The starting design was an antibody Fv with no well-defined position on its target, a glutaredoxin from Bacillaceae. All structures and binding outcomes described here were computed, and none came from an assay.

Target: MRKVVIYTQESCGPCTAEKLWLKDHGIEFEEKNIRENPKYLDEIFELGASATPATVIEDENGTEVVFGFNQEQLEKVLGI

Starting design: VH: QVQLVQSGAEVKKPGASVKVSCKASGYTFSLSVVEWVRQAPRQGLEWMGEILPLTGSTRLNQKFKDRVTMTRDTSTSTVYMELSSLRSEDTAVYYCARNEIGDYFEYWGQGTLVTVSS VL: DIVMTQTPLSLSVTPGQPASISCRSSQSLVFRNSNNFLYWYLHKPGQPPQLLIYEVSNRASGVPDRFSGSGSGTDFTLKISRVEAEDVGVYYCMQRARLPYTFGGGTKVEIK

Here is the predicted structure of the unmutated complex.
Amino acid sequence: MRKVVIYTQESCGPCTAEKLWLKDHGIEFEEKNIRENPKYLDEIFELGASATPATVIEDENGTEVVFGFNQEQLEKVLGI
Amino acid sequence: QVQLVQSGAEVKKPGASVKVSCKASGYTFSLSVVEWVRQAPRQGLEWMGEILPLTGSTRLNQKFKDRVTMTRDTSTSTVYMELSSLRSEDTAVYYCARNEIGDYFEYWGQGTLVTVSS
Amino acid sequence: DIVMTQTPLSLSVTPGQPASISCRSSQSLVFRNSNNFLYWYLHKPGQPPQLLIYEVSNRASGVPDRFSGSGSGTDFTLKISRVEAEDVGVYYCMQRARLPYTFGGGTKVEIK
């Protein structure tokens, strides 16, 4: 079973674009807004991100992280 | 209004340590990353590392990892950068800067001159 | 570490004339599935550095539209369409794609 988490914040154009892109491709995801819950800010910092969005994709083969709205890499990781 | 106020200039001998403070105001202190950048005389800018005040977690430039400690005091909204085993090459102006993850607003302290002389 | 190389080392510009500064990274700034995280700073005499351009081409708040950034991969450019007296200082590119974050060596801009 695949789990997709996107770290976001308010006024983040690429975050909005990625969420729409994920929805358009039928990808279910959990959104972690780093400004609504400080736990998520700590999580994205520990991931090594310098910006939002950051997308964590976990499945039976392991965990991948995509920094920024990188459609090409998201397609590769999601197998679409 | 966001403001970062740093401690005053320091003169140190080689082998000593220096601890520079950076007091923040005008924003939620715990929720923005604070970075440290230095500039030696007639040199460019050098990134030293950063701290997330929420947890005290740091990301440090490997060049300094054994000599630099970054800490914070949430009760005073202050971050600290301590550099140990000082050498003459550590003479520089040290800046703190507030940087939010994915944010294009940056605010800098006024700088702290640290002079290391024998 | 990623080495950031700026050219030229200095510019002497007649007011109102354009200026162009090049920044080249030793490695592509697309790491760990990241976008190009390239920043430009201006360090004016007697002031702390200030952010001009974030993520290659976006002007920071309050930065005049005569400043523009472009580039991708390893090659990036800052342009000033009409240099003003207030633009004097040292310009630095900076990458935030991979730790440690690194600055270019700087380009000094002067008015002649």

H: and L: mark the binder's heavy and light chains, each numbered sequentially, and unprefixed residues belong to the target. Each candidate was made from, and compared with, the best design so far, called the template.

## Candidate 1: H:L52D

According to the prediction, the H:L52D variant bound worse than the template. A carboxylate replaced a hydrophobic side chain in CDR-H2, but neither design could be placed reliably, so no contact explained the loss.

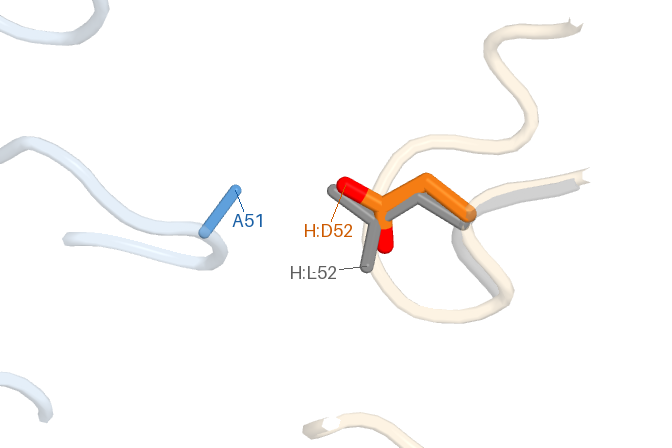
H:L52D near Ala51, with the old binder overlaid on the new pose; close-ups show old side chains in gray, new ones in orange and target residues in blue. These views use one predicted model apiece and draw its polar contacts as dashes; some don't hold up in repeat predictions, and the text doesn't count them.

## Candidate 2: H:G102Q

Our model suggested that H:G102Q hindered recognition. A flexible CDR-H3 glycine gave way to a long polar residue, but the placement stayed too uncertain to reveal a cause.

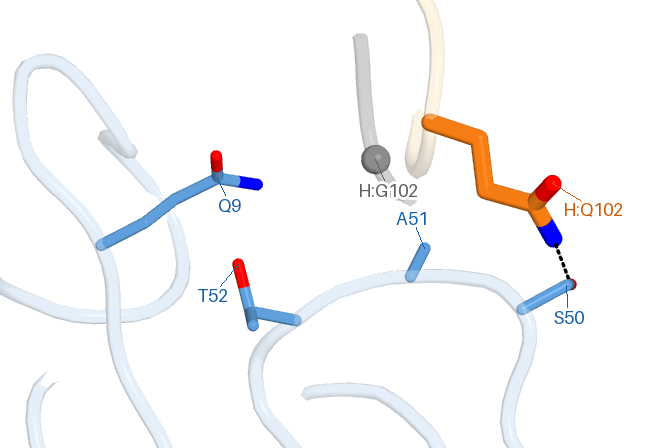
H:G102Q with Gln9, Ser50, Ala51 and Thr52.

## Candidate 3: L:A97S

Introducing L:A97S greatly increased predicted affinity. The binder now sat in a defined position, yet the new CDR-L3 serine made no lasting contact with the target. Its hydroxyl may have acted indirectly, through loop shape. This candidate became the template.

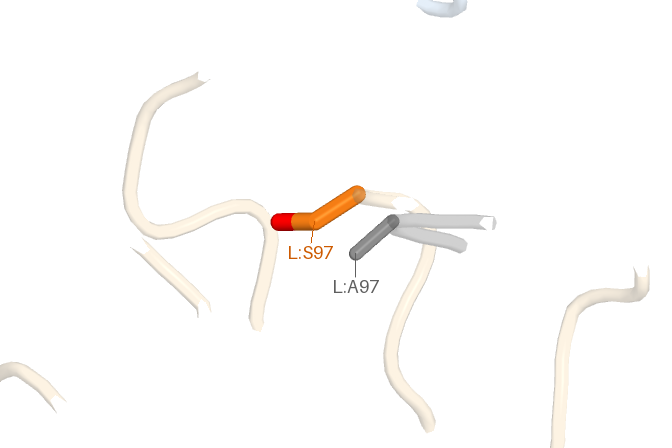
L:A97S, with no target residue near enough to draw.

## Candidate 4: H:G102N

Here H:G102N was examined, and modelled binding was sharply diminished. The glycine had grazed Gln9, Ser50 and Ala51, whereas the asparagine variant had no settled position. The loop as it then stood may have lacked room for a side chain.

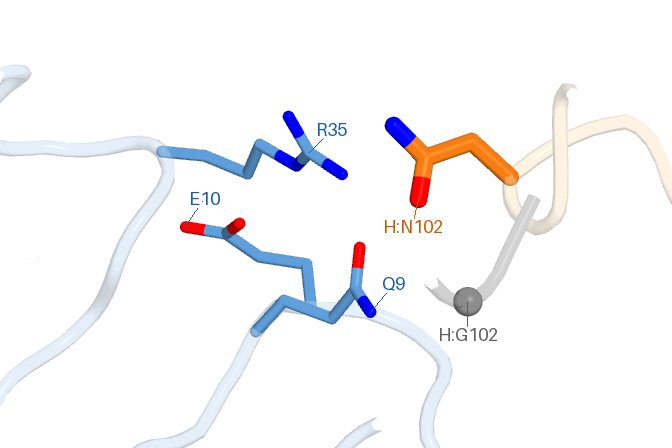
H:G102N overlaid on the template's pose, with Gln9, Glu10 and Arg35.

## Candidate 5: L:E55Y

Given L:E55Y, predicted binding dropped steeply. The CDR-L2 glutamate had only brushed Ala51, yet with a bulkier, neutral tyrosine the placement became uncertain. So slight a contact did not explain the loss.

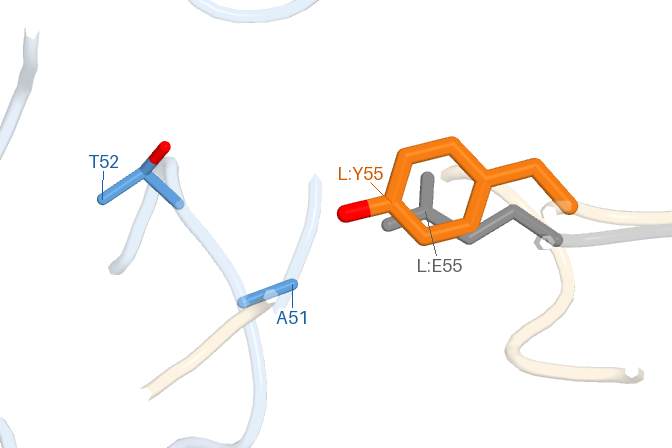
L:E55Y overlaid on the template's pose, with Ala51 and Thr52.

## Candidate 6: H:L31I

The H:L31I variant was predicted to bind worse than the template. In CDR-H1, leucine had rested against Pro38 and Leu41. Isoleucine kept Leu41 and made a backbone hydrogen bond to Arg35 but lost Pro38, suggesting that its earlier branch point fitted this helix less well.

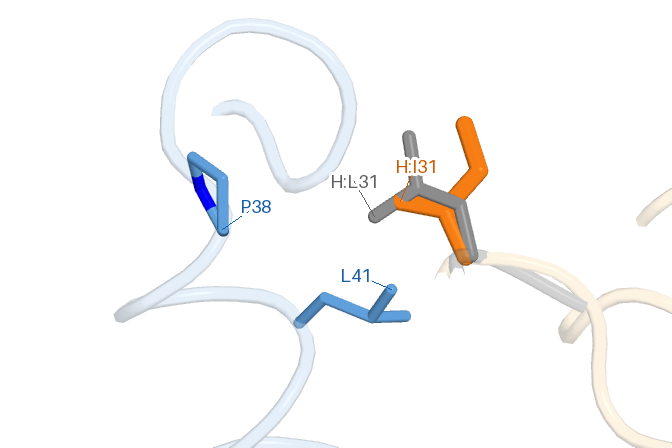
H:L31I with Pro38 and Leu41.

## Candidate 7: H:S57K

Our model suggested that H:S57K enhanced recognition. The CDR-H2 serine had touched Phe45 and hydrogen-bonded to Glu46. Lysine lay against both and formed salt bridges with Asp42 and Glu46. These acids sat one helical turn apart, a spacing that probably suited a long, positive side chain. The replacement was kept.

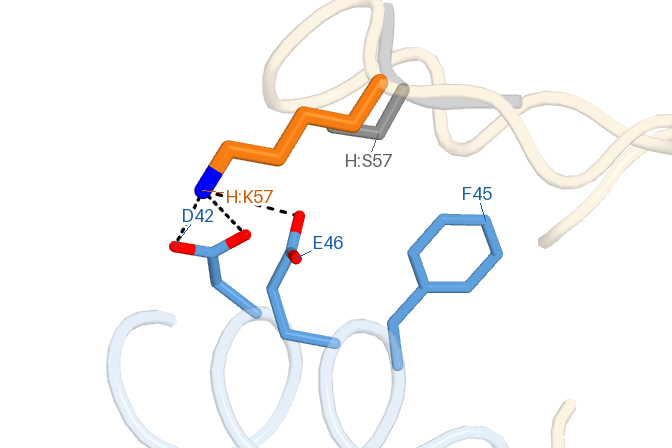
H:S57K with Asp42, Phe45 and Glu46.

## Candidate 8: L:F37Q

Introducing L:F37Q greatly decreased computed affinity. The CDR-L1 phenylalanine had covered Ala51 and Phe67, whereas glutamine merely skimmed Ser50. L:Asn33 also lost its hydrogen bonds with Phe67 and Gln73. Added heavy-chain packing on Asp42 and Ser50 apparently could not make up for the missing ring.

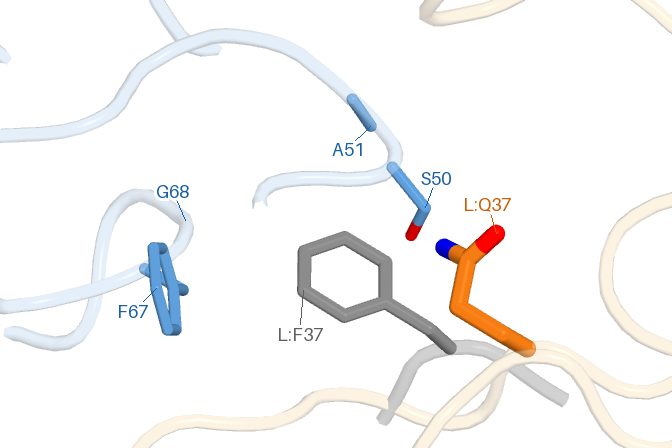
L:F37Q with Ser50, Ala51, Phe67 and Gly68.

## Candidate 9: L:N35L

When L:N35L was examined, predicted binding was diminished. The CDR-L1 asparagine had hydrogen-bonded to the backbone of Phe69. Leucine's side chain could not, and leaned on Asn70 instead. L:Asn33 lost hydrogen bonds to Val65 and Gln73, and these losses seemingly outweighed a new salt bridge between L:Arg32 and Glu64.

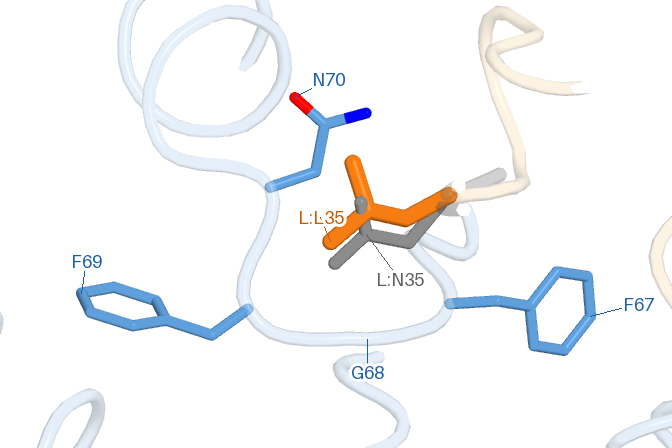
L:N35L with Phe67, Gly68, Phe69 and Asn70.

## Candidate 10: H:R59F

With H:R59F, modelled binding fell sharply. The CDR-H2 arginine had lain against Phe45 and Gly48 and hydrogen-bonded to their backbones and that of Ala49. Phenylalanine offered no side-chain donors, which may be why the binder lost its defined position.

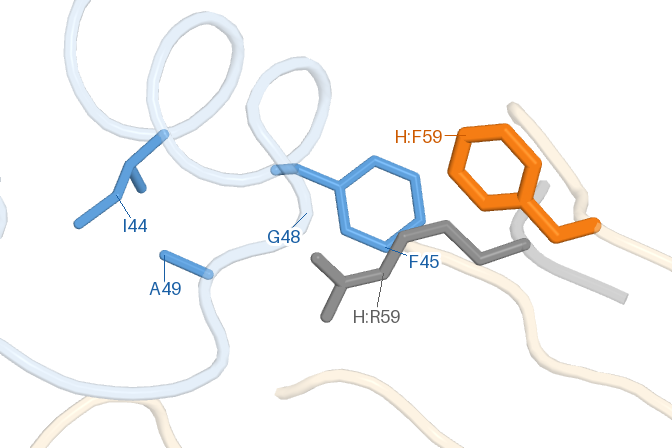
H:R59F with Ile44, Phe45, Gly48 and Ala49.

## Candidate 11: H:L54G, H:I101T and H:Y104M

According to the prediction, the variant carrying H:L54G, H:I101T and H:Y104M bound far worse than the template. H:Leu54 in CDR-H2 had touched Pro38. In CDR-H3, H:Ile101 had nestled among Ile34, Ile44, Phe45 and Ala51, and H:Tyr104 had grazed Ala51. The variant could not be placed reliably. Loss of nonpolar surface was a plausible cause, though no single replacement could be blamed.

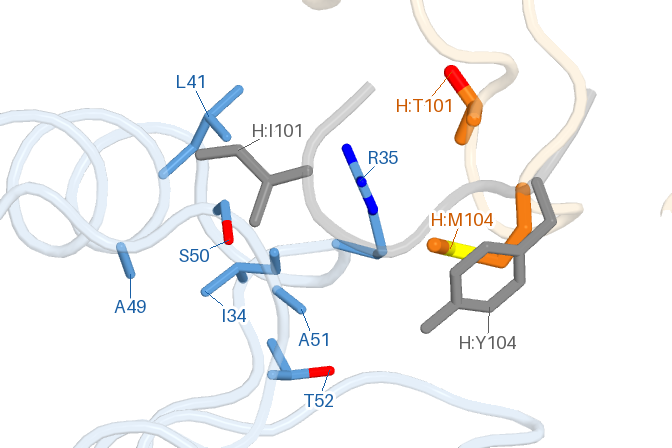
H:I101T and H:Y104M overlaid on the template's pose, with Ile34, Arg35, Leu41 and Ala49 to Thr52.

## Candidate 12: L:L99F

Our model suggested that L:L99F had little effect on recognition. Neither residue at this CDR-L3 position engaged the target consistently, and the loss of a hydrogen bond from H:Arg59 to the Phe45 backbone seemed tolerable. The template stayed unchanged.

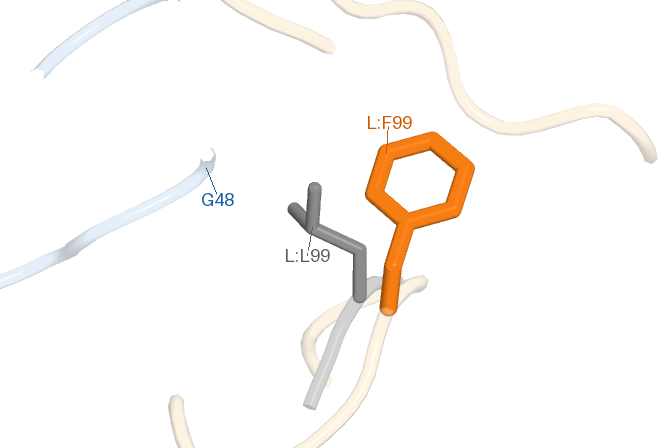
L:L99F with Gly48.

## Candidate 13: H:I101F

Introducing H:I101F increased predicted affinity. Phenylalanine kept the isoleucine's packing partners and also reached Leu41, Ala49 and Ser50. Its backbone retained a hydrogen bond to Gln9, lost one to Arg35 and gained one with Thr52. The ring probably filled this largely nonpolar patch more completely, and it was carried forward.

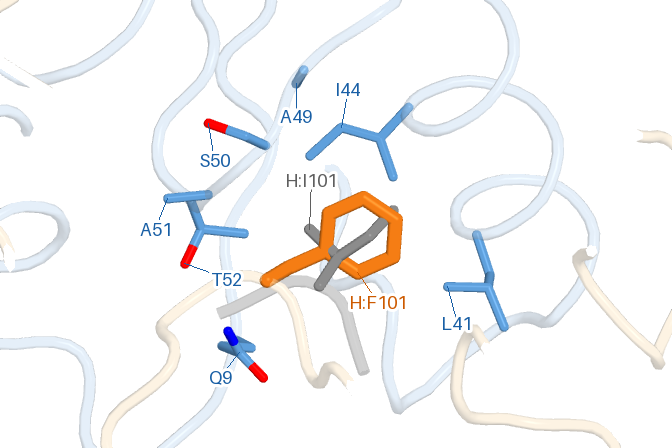
H:I101F with Gln9, Leu41, Ile44 and Ala49 to Thr52.

## Candidate 14: H:F29D

Here H:F29D was examined, and computed binding was greatly diminished. The CDR-H1 phenylalanine had made no persistent target contact, while aspartate formed a salt bridge with Arg35. The binder shifted, bringing H:Leu31 against Ile34 and Arg35 and hydrogen-bonding H:Thr55 to Asp42. In exchange, H:Leu31 lost its backbone bond to Arg35, H:Leu54 left Pro38, and H:Lys57 lost its bridge to Asp42. Removing the ring may also have unsettled the loop.

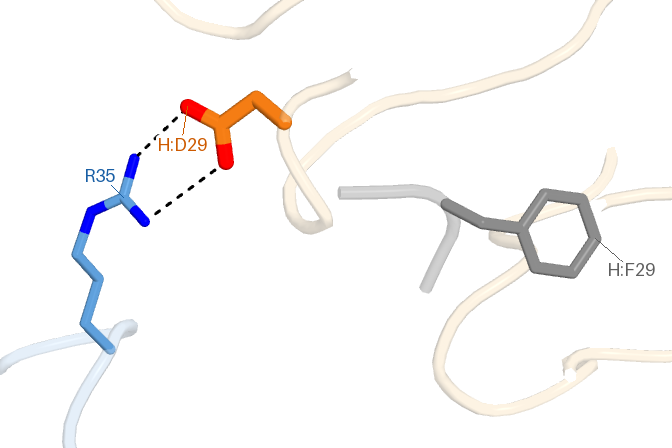
H:F29D with Arg35, the old binder overlaid on the new pose.

## Candidate 15: H:F29D, H:N99W and H:G102N

Given H:F29D, H:N99W and H:G102N together, predicted binding rose. The salt bridge to Arg35 and the shift both recurred. In CDR-H3, H:Trp99 pressed on Ser50, which the asparagine had scarcely reached. Where glycine had made only glancing contact, H:Asn102 lay against Ala51 and hydrogen-bonded to Gln9, Thr52 and the Ser50 backbone.

H:F29D alone had fared badly, as had H:G102N on an earlier template. The two CDR-H3 replacements together more than offset the aspartate's cost, perhaps because the altered surroundings now let H:Asn102 reach its polar partners. Their individual contributions could not be separated. All three replacements entered the template.

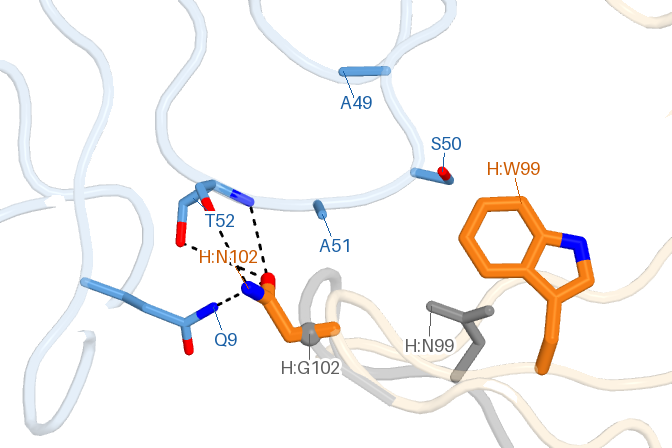
H:G102N and H:N99W with Gln9 and Ala49 to Thr52.

## Candidate 16: H:L52W

The H:L52W variant was predicted to bind far worse than the template. Leucine had fitted against Leu41 and Phe45. Tryptophan added Ile44, but H:Val33 and H:Glu50 lost hold of Phe45, and H:Thr55 lost its hydrogen bond to Asp42. The large indole probably crowded its neighbours.

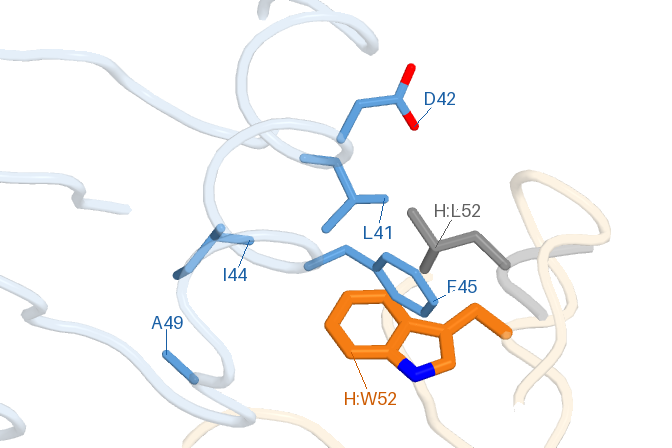
H:L52W with Leu41, Asp42, Ile44, Phe45 and Ala49.

## What the predictions favored

Candidate 15 was the best design overall, with a confidently modelled interface and far better predicted binding than the start. It carried L:A97S, H:S57K, H:I101F, H:F29D, H:N99W and H:G102N.

Final design: VH: QVQLVQSGAEVKKPGASVKVSCKASGYTDSLSVVEWVRQAPRQGLEWMGEILPLTGKTRLNQKFKDRVTMTRDTSTSTVYMELSSLRSEDTAVYYCARWEFNDYFEYWGQGTLVTVSS VL: DIVMTQTPLSLSVTPGQPASISCRSSQSLVFRNSNNFLYWYLHKPGQPPQLLIYEVSNRASGVPDRFSGSGSGTDFTLKISRVEAEDVGVYYCMQRSRLPYTFGGGTKVEIK

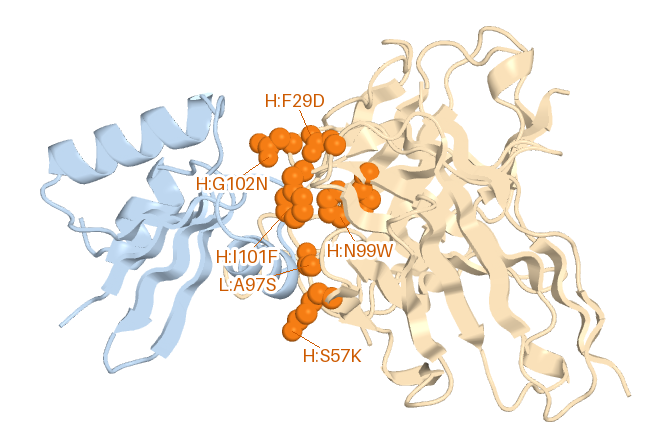
The final complex, with the target pale blue, the binder pale orange and side chains that differ from the start as orange spheres.

The predictions favored fitted hydrophobic side chains on the helix bearing Leu41, Ile44 and Phe45: phenylalanine at H:101 and leucines at H:31 and H:52, accompanied by H:Val33 and H:Leu54. Beside this core they favored lysine at H:57 to pair with Glu46, and arginine at H:59 against Phe45. In the light chain they preferred an aromatic ring at L:37 against Phe67, a hydrogen-bonding amide at L:35, and serine at L:97 despite its lack of steady contact.

Gln9 and the loop from Ser50 to Thr52 offered hydrogen bonds to H:Asn102, but that residue was favored only in a design that also carried H:Trp99, H:Asp29 and H:Phe101. The predictions argued against making H:F29D or H:G102N alone, placing aspartate or tryptophan at H:52 or tyrosine at L:55, stripping nonpolar contacts from the core, and replacing side chains that bonded to the target's backbone with hydrophobic ones.